# A nanobody against a Burkholderia acetyltransferase

The starting design is a 120-residue nanobody that rests its three binding loops, CDR1, CDR2 and CDR3, against the strands and adjoining loops of a Burkholderia acetyltransferase family protein. Every structure and every effect on binding described here comes from computation, not experiment.

Target sequence: MPDHVIENYVRTIDFGRDTVFGVFDHALELIGVGHLAYLPAEGDKRTAEFGVSVLERARGQGVGTKLFERAAIRSRNTHVTTLYMHCLSRNATMMHIAKKSGMRIEYAYGEADAYLSLPPADHSTIIAEMMQEQAAVFDYALKRQARRATQIFESLLPAGLTA

Starting nanobody: QVQLQESGGGLVQAGGSLRLSCAASGSTFGINNYGWYRQAPGKEREFVAGIHGRRFTYYADSVKGRFTISRDNDTVYLQMNSLKPEDTAVYYCAAGRRFFLSLEERYDYWGQGTQVTVSS

Predicted structure:
């Protein structure tokens, strides 16, 4: 997916309402975004929609699957009973996630709708979410320190060696 | 760019039924939200019914049990049963590609409207 498509998608997100997950590379560039948003409640059923965008250069590395796994745990911990995905049927990342996760897929007119019934939260999903959030904070902090170290090292090199 | 064309409006007796249709054309790939709004003279436009994807439907309290929204690809229908004079309004179709948005932010494209008149 082109970078400008990801930028436009991010601009439509309401961060006060939705849950958003990011994955950054070693240079602190955003390479993947997972977006979880809740549809209007219908009785005691709660549906959330998951969307994912992964930069072309970062595909095939499990980024989309990791983002889905975080979204599924968050969904269970926020009382979602159905997780929904909508994509082009040719979207390899989304179709891979849907199939790997055992979602029920309905195809129509070059598009796909995928559905997954979720079990309720339990102790393991609460703990898993805490661990995922701590791991993400630590990973970002580590990448930030590595970026600072690289910048300091480059500032100490003579001109012309850092091309 | 998406064009929405409503049809099926008209005059009907109280207690009767009408079926509205909305055909979407143009760059419709990826449109996954449709809705119906209505506006009576001198009143604000109000939400009537919406469909997200192909199966997630929701309705204003004033029409629950009487109206049914459905979707077949790029065409959306509103089946209106047990019509009342207070249902008289211009009905607008709306569509959008955005997911995860509130009802107010969900729709980028609007139709011209079709008049529904319910006589007592």
């Amino acid at each position: 997916m082109p970078d400008h498509v990801i930028e436009n998608y991010v601009r439509t997100i309401d961060f006060g309402r939705d849950t958003v997950f990011g994955v950054f590379d070693h240079a602190l560039e955003l390479i993947g975004v997972g977006h979880l948003a809740y549809l209007p409640a219908e009785g005691d059923k709660r549906t959330a929609e998951f969307g994912v965008s992964v930069l072309e250069r970062a595909r095939g590395q499990g980024v989309g699957t990791k983002l889905f796994e975080r979204a599924a745990i968050r969904s269970r911990n926020t009382h979602v009973t159905t997780l929904y995905m909508h994509c082009l049927s040719r979207n390899a990342t989304m179709m891979h996630i849907a199939k790997k996760s055992g979602m029920r897929i309905e195809y129509a007119y070059g598009e796909a709708d995928a559905y997954l019934s979720l079990p309720p939260a339990d102790h393991s999903t609460i703990i898993a979410e805490m661990m995922q959030e701590q791991a993400a904070v630590f990973d970002y902090a580590l990448k930030r320190q590595a970026r600072r170290a690289t910048q300091i090292f480059e500032s100490l090199l003579p001109a012309g060696l850092t091309a | 760019q998406v064009q929405l064309q409503e049809s099926g409006g008209g005059l009907v007796q109280a207690g009767g039924s009408l079926r509205l249709s909305c055909a979407a054309s143009g760059s419709t790939f990826g449109i996954n939200n449709y809705g119906w709004y209505r506006q009576a003279p001198g009143k604000e436009r109000e939400f009537v019914a919406g469909i997200h994807g192909r199966r997630f439907t929701y309705y204003a309290d004033s029409v629950k049990g009487r109206f049914t929204i459905s979707r077949d690809n790029d065409t959306v229908y509103l089946q209106m049963n047990s019509l009342k004079p207070e249902d008289t309004a211009v009905y607008y179709c709306a569509a959008g590609r955005r997911f995860f948005l509130s009802l107010e932010e969900r729709y980028d494209y609007w139709g011209q409207g079709t008049q529904v008149t319910v006589s007592s």

Numbering runs sequentially along each chain, without an antibody scheme. In CDR1, Phe29 lies against target Leu88, Gly110 and Glu111, while Gly30 and Asn32 hydrogen-bond to target Glu111 and Tyr84, respectively. In CDR2, His52 hydrogen-bonds to target Glu49, Arg54 and Arg55 form salt bridges with target Asp113 and Glu106, and Phe56 sits among target Leu39, Thr47, Tyr84 and Tyr115. In CDR3, Phe99 and Phe100 both meet target His35.

Each candidate carries mutations in the nanobody and is compared with the template, the best design up to that point.

## CDR3 and the edge of CDR1

What does p.Ser102Trp do in CDR3? Predicted affinity falls. Ser102 only grazes target Arg17, and with tryptophan there the nanobody cannot be placed reliably. The large ring may be hard to accommodate beside this target loop, though no dependable new contacts are available to confirm that.

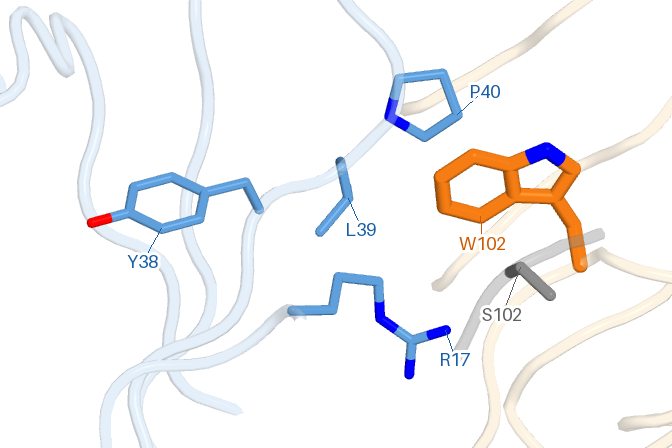
p.Ser102Trp overlaid on the earlier pose near target Arg17, Tyr38, Leu39 and Pro40, with the old side chain gray, the new one orange and target residues blue. Dashes in these pictures mark polar contacts in a single prediction; the text goes by what most predictions agree on, which may be fewer bonds.

How does the CDR3 pair p.Phe100Tyr/p.Ser102Tyr fare? The calculation disfavors it. In the template, Phe100 leans on target His35 and Ser102 skims target Arg17, but the candidate's position is uncertain. Both aromatic replacements at 102 accompany a decline, which suggests a size problem, although the hydroxyl added at 100 could also contribute.

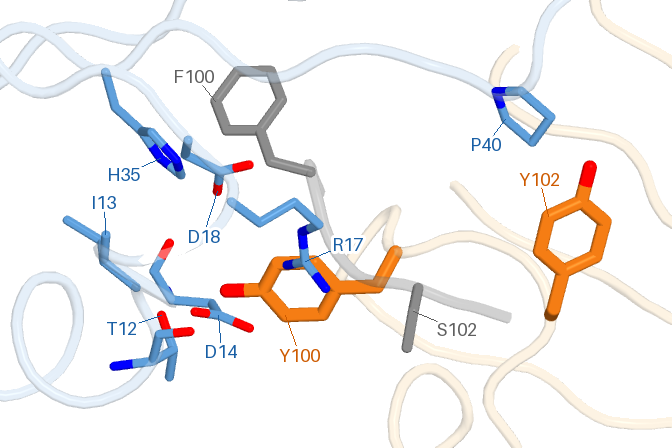
p.Phe100Tyr/p.Ser102Tyr overlaid on the earlier pose near target Asp14, Arg17, Asp18 and His35.

What follows from p.Phe29Ser/p.Phe100Gly, which removes rings from CDR1 and CDR3? Predicted affinity rises, and this candidate becomes the template. Ser29 retains only a light touch on target Leu88 and Glu111, and Gly100 gives up target His35. Elsewhere, binder Arg98 gains a hydrogen bond to that histidine and binder Phe99 reaches target Pro40. Less bulk may let the loops settle better, but neither mutation can be credited alone.

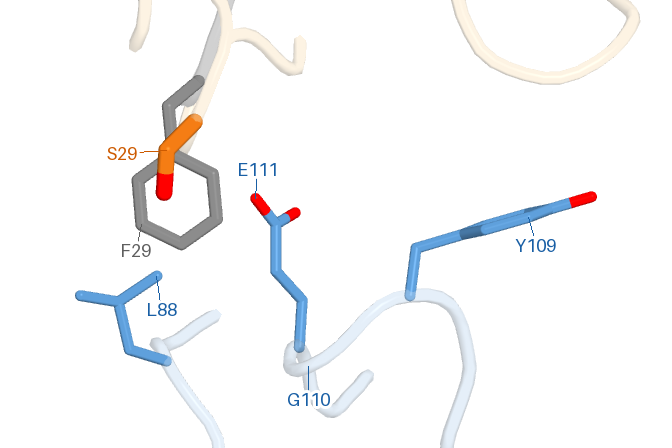
p.Phe29Ser beside target Leu88, Tyr109, Gly110 and Glu111.

## CDR2 and the target's strands

How does the template respond to p.Ser29Asn/p.Phe56Asp? Predicted affinity falls sharply, and no reliable binding arrangement emerges. Ser29 contributes little contact, whereas binder Phe56 is nestled among target Leu39, Thr47, Tyr84 and Tyr115. Placing a small, charged carboxylate on that largely hydrophobic patch is the likelier cost, though the two mutations are not separated.

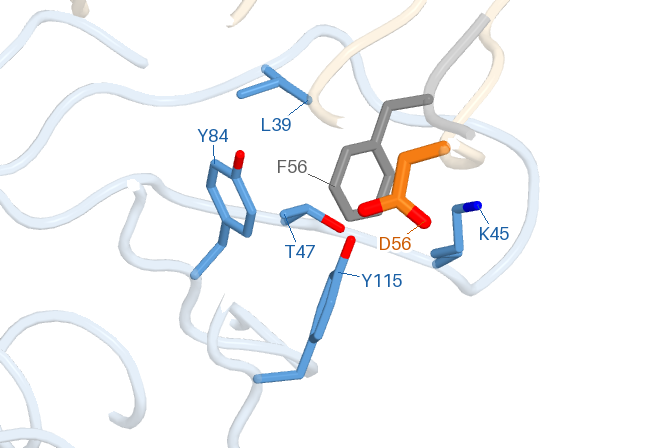
p.Phe56Asp near target Leu39, Thr47, Tyr84 and Tyr115.

What is the effect of p.Arg55Ser in CDR2? It is strongly disfavored by the calculation. Arg55 forms a salt bridge with target Glu106 and both rests on and hydrogen-bonds to target Tyr115. Serine lacks the reach and the charge for this role, and the complex becomes uncertain. Those interactions apparently outweigh any repulsion from nearby target Arg104.

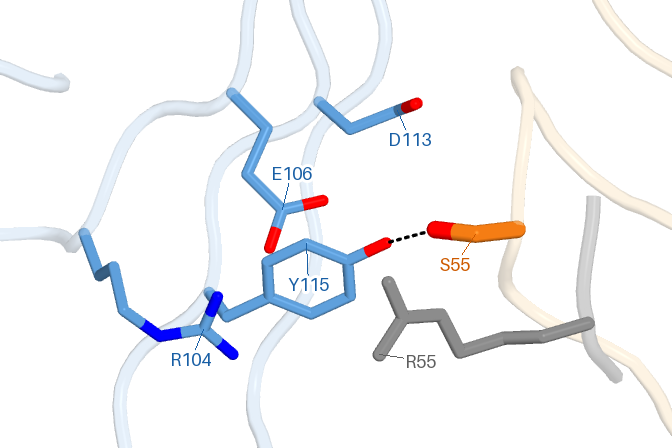
p.Arg55Ser near target Arg104, Glu106 and Tyr115.

What happens with the aromatic exchanges p.Phe56Tyr/p.Phe99Trp? Predicted affinity falls. Trp99 keeps target Leu39 and Pro40 and hydrogen-bonds to the backbone of target Tyr38, while binder Leu101 picks up target Phe15. Tyr56, however, leaves target Thr47, Tyr84 and Tyr115 for Pro40 and Glu42, retaining Leu39. Binder Arg55 also loses its hydrogen bond to target Tyr115, and binder Tyr58 loses target Pro40. The disruption around CDR2 plausibly outweighs the gains.

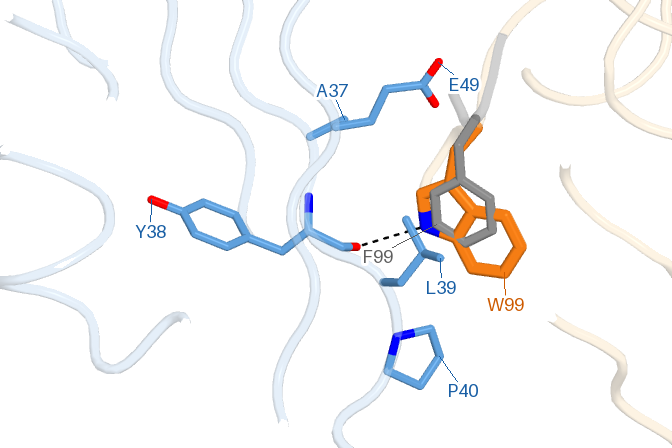
p.Phe99Trp beside target Ala37, Tyr38, Leu39 and Pro40.

## CDR1 and its neighboring loops

Where does p.Gly30Val/p.Arg98Lys leave the design? The calculation disfavors the pair. The backbone hydrogen bond from Gly30 to target Glu111 dwindles to a faint contact with valine, and Lys98 does not maintain arginine's bond to target His35. Binder Phe99 moves from target Tyr38, Leu39 and Pro40 to His35, Glu49 and Gly51. Either lost bond could matter, and branched valine may not adopt the backbone shape that glycine allows.

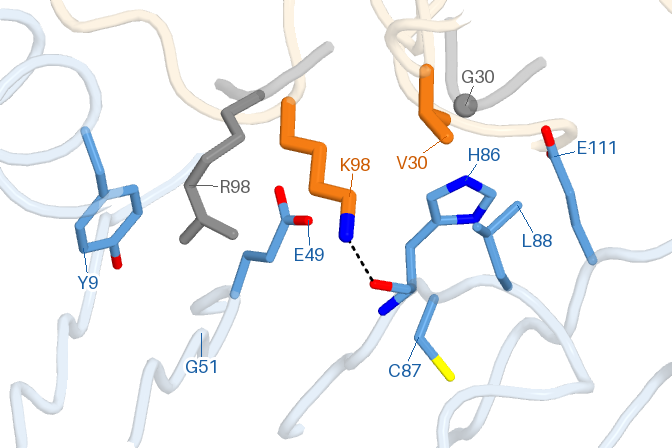
p.Gly30Val/p.Arg98Lys near target Glu49, His86, Leu88 and Glu111.

What comes of p.Gly30Arg/p.Gly100Phe? Predicted affinity drops steeply, leaving the nanobody without a dependable placement. In the template, Gly30 bonds to target Glu111 through its backbone, and Gly100 has no lasting contact. Arginine might seem a natural partner for glutamate, but a side chain here may disturb the existing bond. The restored ring at 100 could be responsible as well.

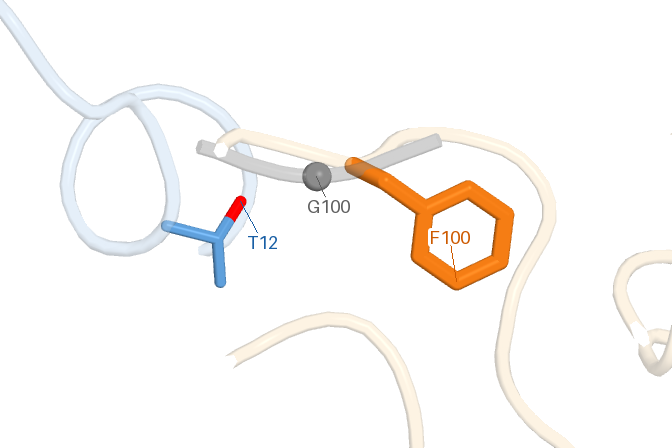
p.Gly100Phe shown with target Thr12.

How is p.Asn32Tyr/p.Arg54Tyr, spanning CDR1 and CDR2, judged? It is heavily disfavored by the calculation. Binder Asn32 hydrogen-bonds to target Tyr84 and lies against target His86, while Arg54 in this template rests on target Tyr109. With both tyrosines, the binding geometry is unresolved. A ring may be too large for the compact amide's site, but the change at 54 cannot be excluded.

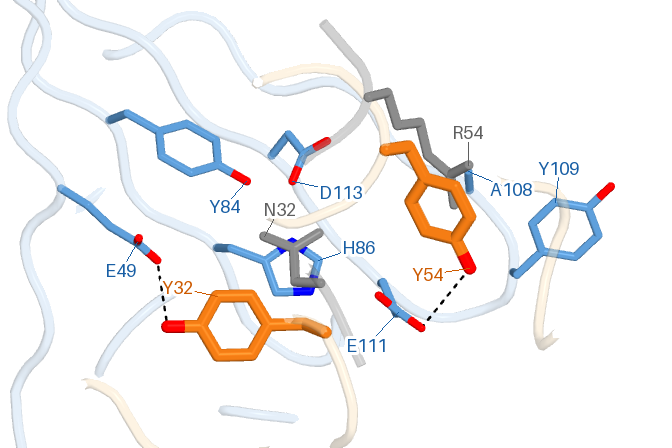
p.Asn32Tyr/p.Arg54Tyr near target Tyr84, His86, Tyr109 and Asp113.

## The surface shared by CDR2 and CDR3

What does p.Phe99Trp do alone? Predicted affinity is essentially unchanged, so the template stays. Tryptophan preserves phenylalanine's contacts with target Tyr38, Leu39 and Pro40, adding Ala37 and a hydrogen bond to the Tyr38 backbone. Extra contacts evidently do not guarantee a gain. This result also points to Tyr56 as the probable liability in the earlier aromatic pair.

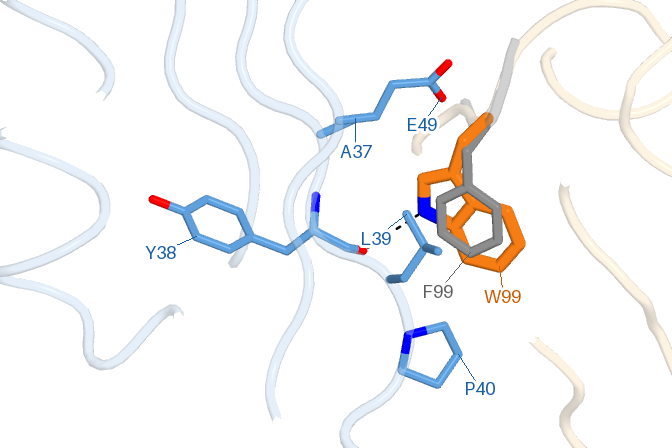
p.Phe99Trp on its own beside target Ala37, Tyr38, Leu39 and Pro40.

What about the adjacent mutations p.Phe99Leu/p.Gly100Pro? Predicted affinity falls a long way. The template's Phe99 covers target Tyr38, Leu39 and Pro40 while Gly100 makes no stable contact, and the candidate finds no trustworthy fit. Leucine remains hydrophobic, but proline restricts the backbone where glycine leaves it free. A distorted CDR3 is therefore a reasonable, unproven explanation.

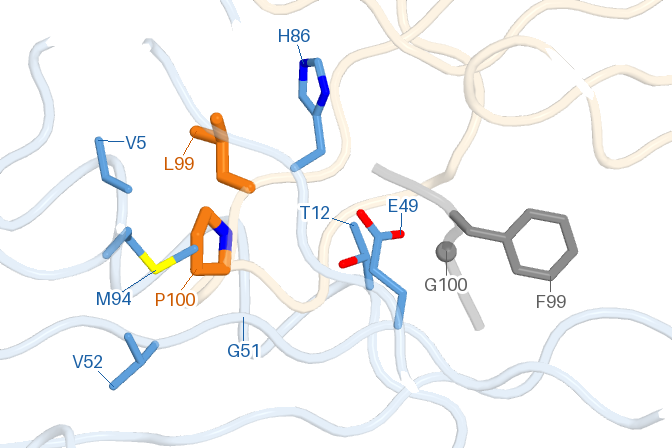
p.Phe99Leu/p.Gly100Pro overlaid on the earlier pose near target Glu49, Gly51 and His86.

How does p.Phe56Gln/p.Tyr58Ala affect the design? The calculation disfavors it by a wide margin and yields no well-defined complex. The mutations remove both the ring seated among target Leu39, Thr47, Tyr84 and Tyr115 and the ring against target Pro40. As with aspartate, a polar residue at 56 accompanies a large decline, although the loss of Tyr58 may share the blame.

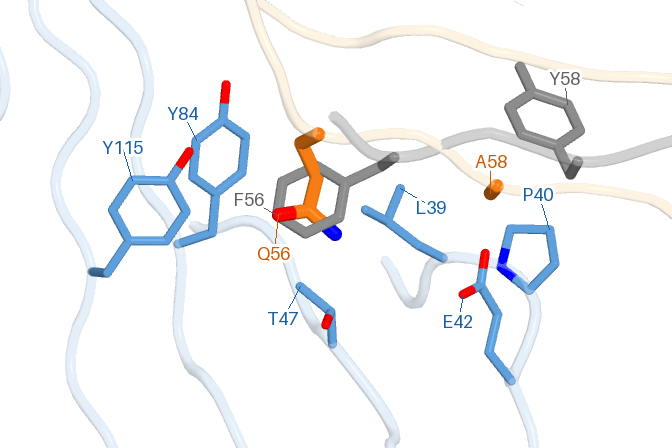
p.Phe56Gln/p.Tyr58Ala near target Leu39, Pro40, Tyr84 and Tyr115.

What results from p.Arg55Lys/p.Phe99Val? Predicted affinity holds about level, and the template is retained. Lys55 loses the hydrogen bond to target Tyr115 but still lies against its ring and keeps the salt bridge with target Glu106. Val99 trades target Tyr38, Leu39 and Pro40 for Glu49. Unless the effects cancel, position 55 seems to need length and positive charge, while 99 can do without a ring.

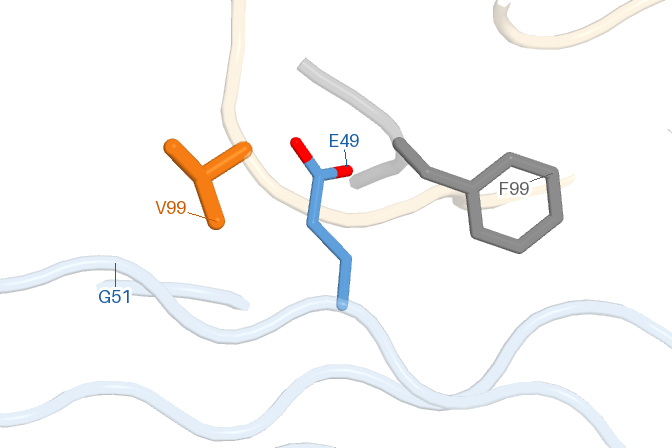
p.Phe99Val near target Glu49 and Gly51, with the old binder overlaid on the new pose.

And p.His52Ile/p.Phe99Met? This candidate is favored by the calculation and becomes the template. The nanobody shifts, and Met99 lies along target His35, Ala37, Glu49, Phe50 and Gly51 instead of Tyr38, Leu39 and Pro40. Ile52 keeps target Leu39 but gives up histidine's contact with Tyr84 and hydrogen bond to Glu49. Binder Asn32 gains a hydrogen bond to target His86, while binder Arg98 loses its bond to target His35. Flexible methionine may follow the strands well and isoleucine suits a leucine neighbor, but their contributions cannot be separated.

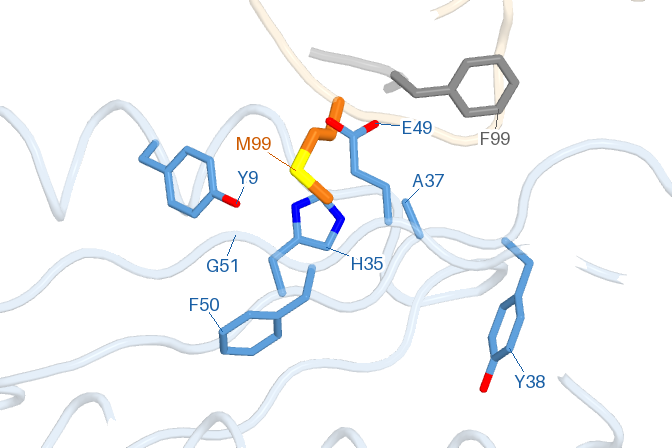
p.Phe99Met beside target His35, Ala37, Glu49, Phe50 and Gly51.

## Around target Asp18 and Glu106

What does p.Leu101Gly do in CDR3? Predicted affinity rises, and the mutation is carried into the template. Leu101 presses against target Asp18, whereas glycine merely brushes Asp18 and Pro40. Binder Glu105 gains a salt bridge with target Arg17, Ile52 reaches target Pro40, and Tyr58 hydrogen-bonds to that proline's backbone, although Asn32 loses its bond to target His86. Removing a greasy side chain from beside a carboxylate may let these neighbors settle closer.

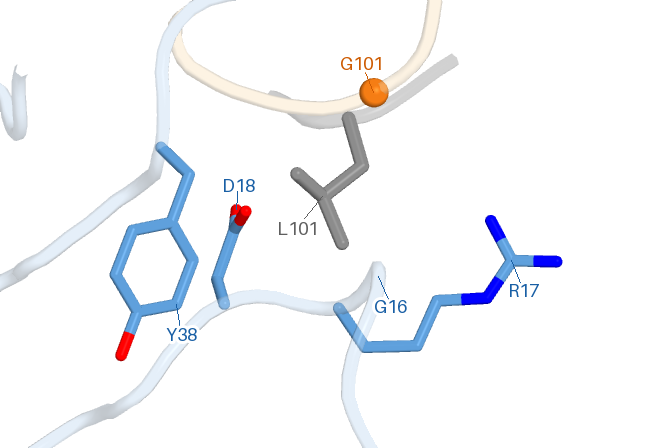
p.Leu101Gly near target Gly16, Arg17, Asp18 and Tyr38.

How does p.Arg55Trp/p.Gly101Tyr compare? Predicted affinity falls markedly, and the nanobody's placement becomes unreliable. Tryptophan cannot reproduce the salt bridge from Arg55 to target Glu106, and tyrosine returns bulk to a position that only skims target Asp18 and Pro40. Earlier single mutations suggest that both changes could hurt.

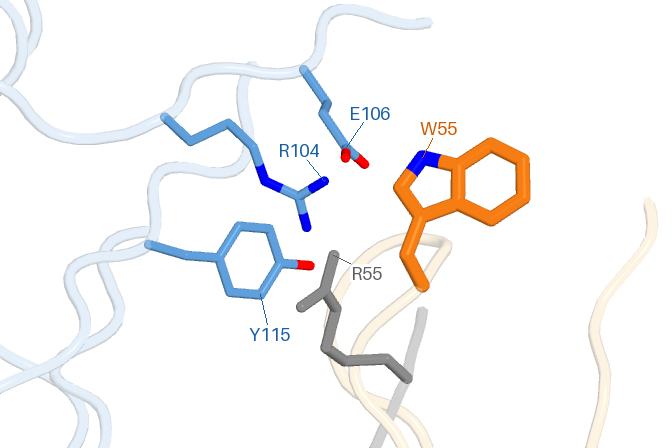
p.Arg55Trp near target Arg104, Glu106 and Tyr115.

## The resulting design

The best design is p.Phe29Ser/p.His52Ile/p.Phe99Met/p.Phe100Gly/p.Leu101Gly. The calculation favors it far above the start, although confidence in its modelled interface is only moderate.

Final nanobody: QVQLQESGGGLVQAGGSLRLSCAASGSTSGINNYGWYRQAPGKEREFVAGIIGRRFTYYADSVKGRFTISRDNDTVYLQMNSLKPEDTAVYYCAAGRRMGGSLEERYDYWGQGTQVTVSS

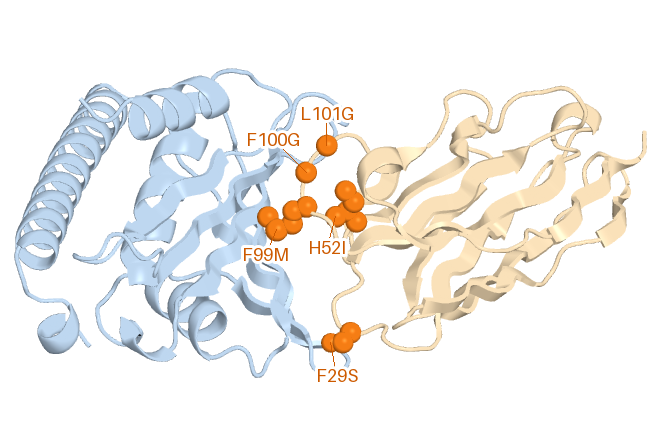
The whole final complex, with the target pale blue, the binder pale orange and side chains that differ from the start as orange spheres.

## What this target wants from a binder

The predictions favor a long, positive side chain at binder position 55, arginine or apparently lysine, paired with target Glu106 and lying on Tyr115. Beside it, they favor phenylalanine at 56 against target Leu39, Thr47, Tyr84 and Tyr115. Binder Ile52 and Tyr58 cover target Pro40, while Gly30 and Asn32 supply hydrogen bonds to target Glu111 and Tyr84. Support for these residues other than Arg55 comes from contacts and paired mutations.

In CDR3, position 99 accepts several hydrophobic side chains, with methionine along the target's strands in the best design. Glycine is favored at 101, where it accompanies a salt bridge from binder Glu105 to target Arg17. Small residues at 29 and 100 are favored as a pair.

The predictions argue against losing the charge at 55, adding polarity at 56, replacing Gly30, stiffening position 100, or putting large rings at 32 and 100 to 102. Most of these warnings rest on combined mutations, with p.Arg55Ser and p.Ser102Trp giving the most direct evidence.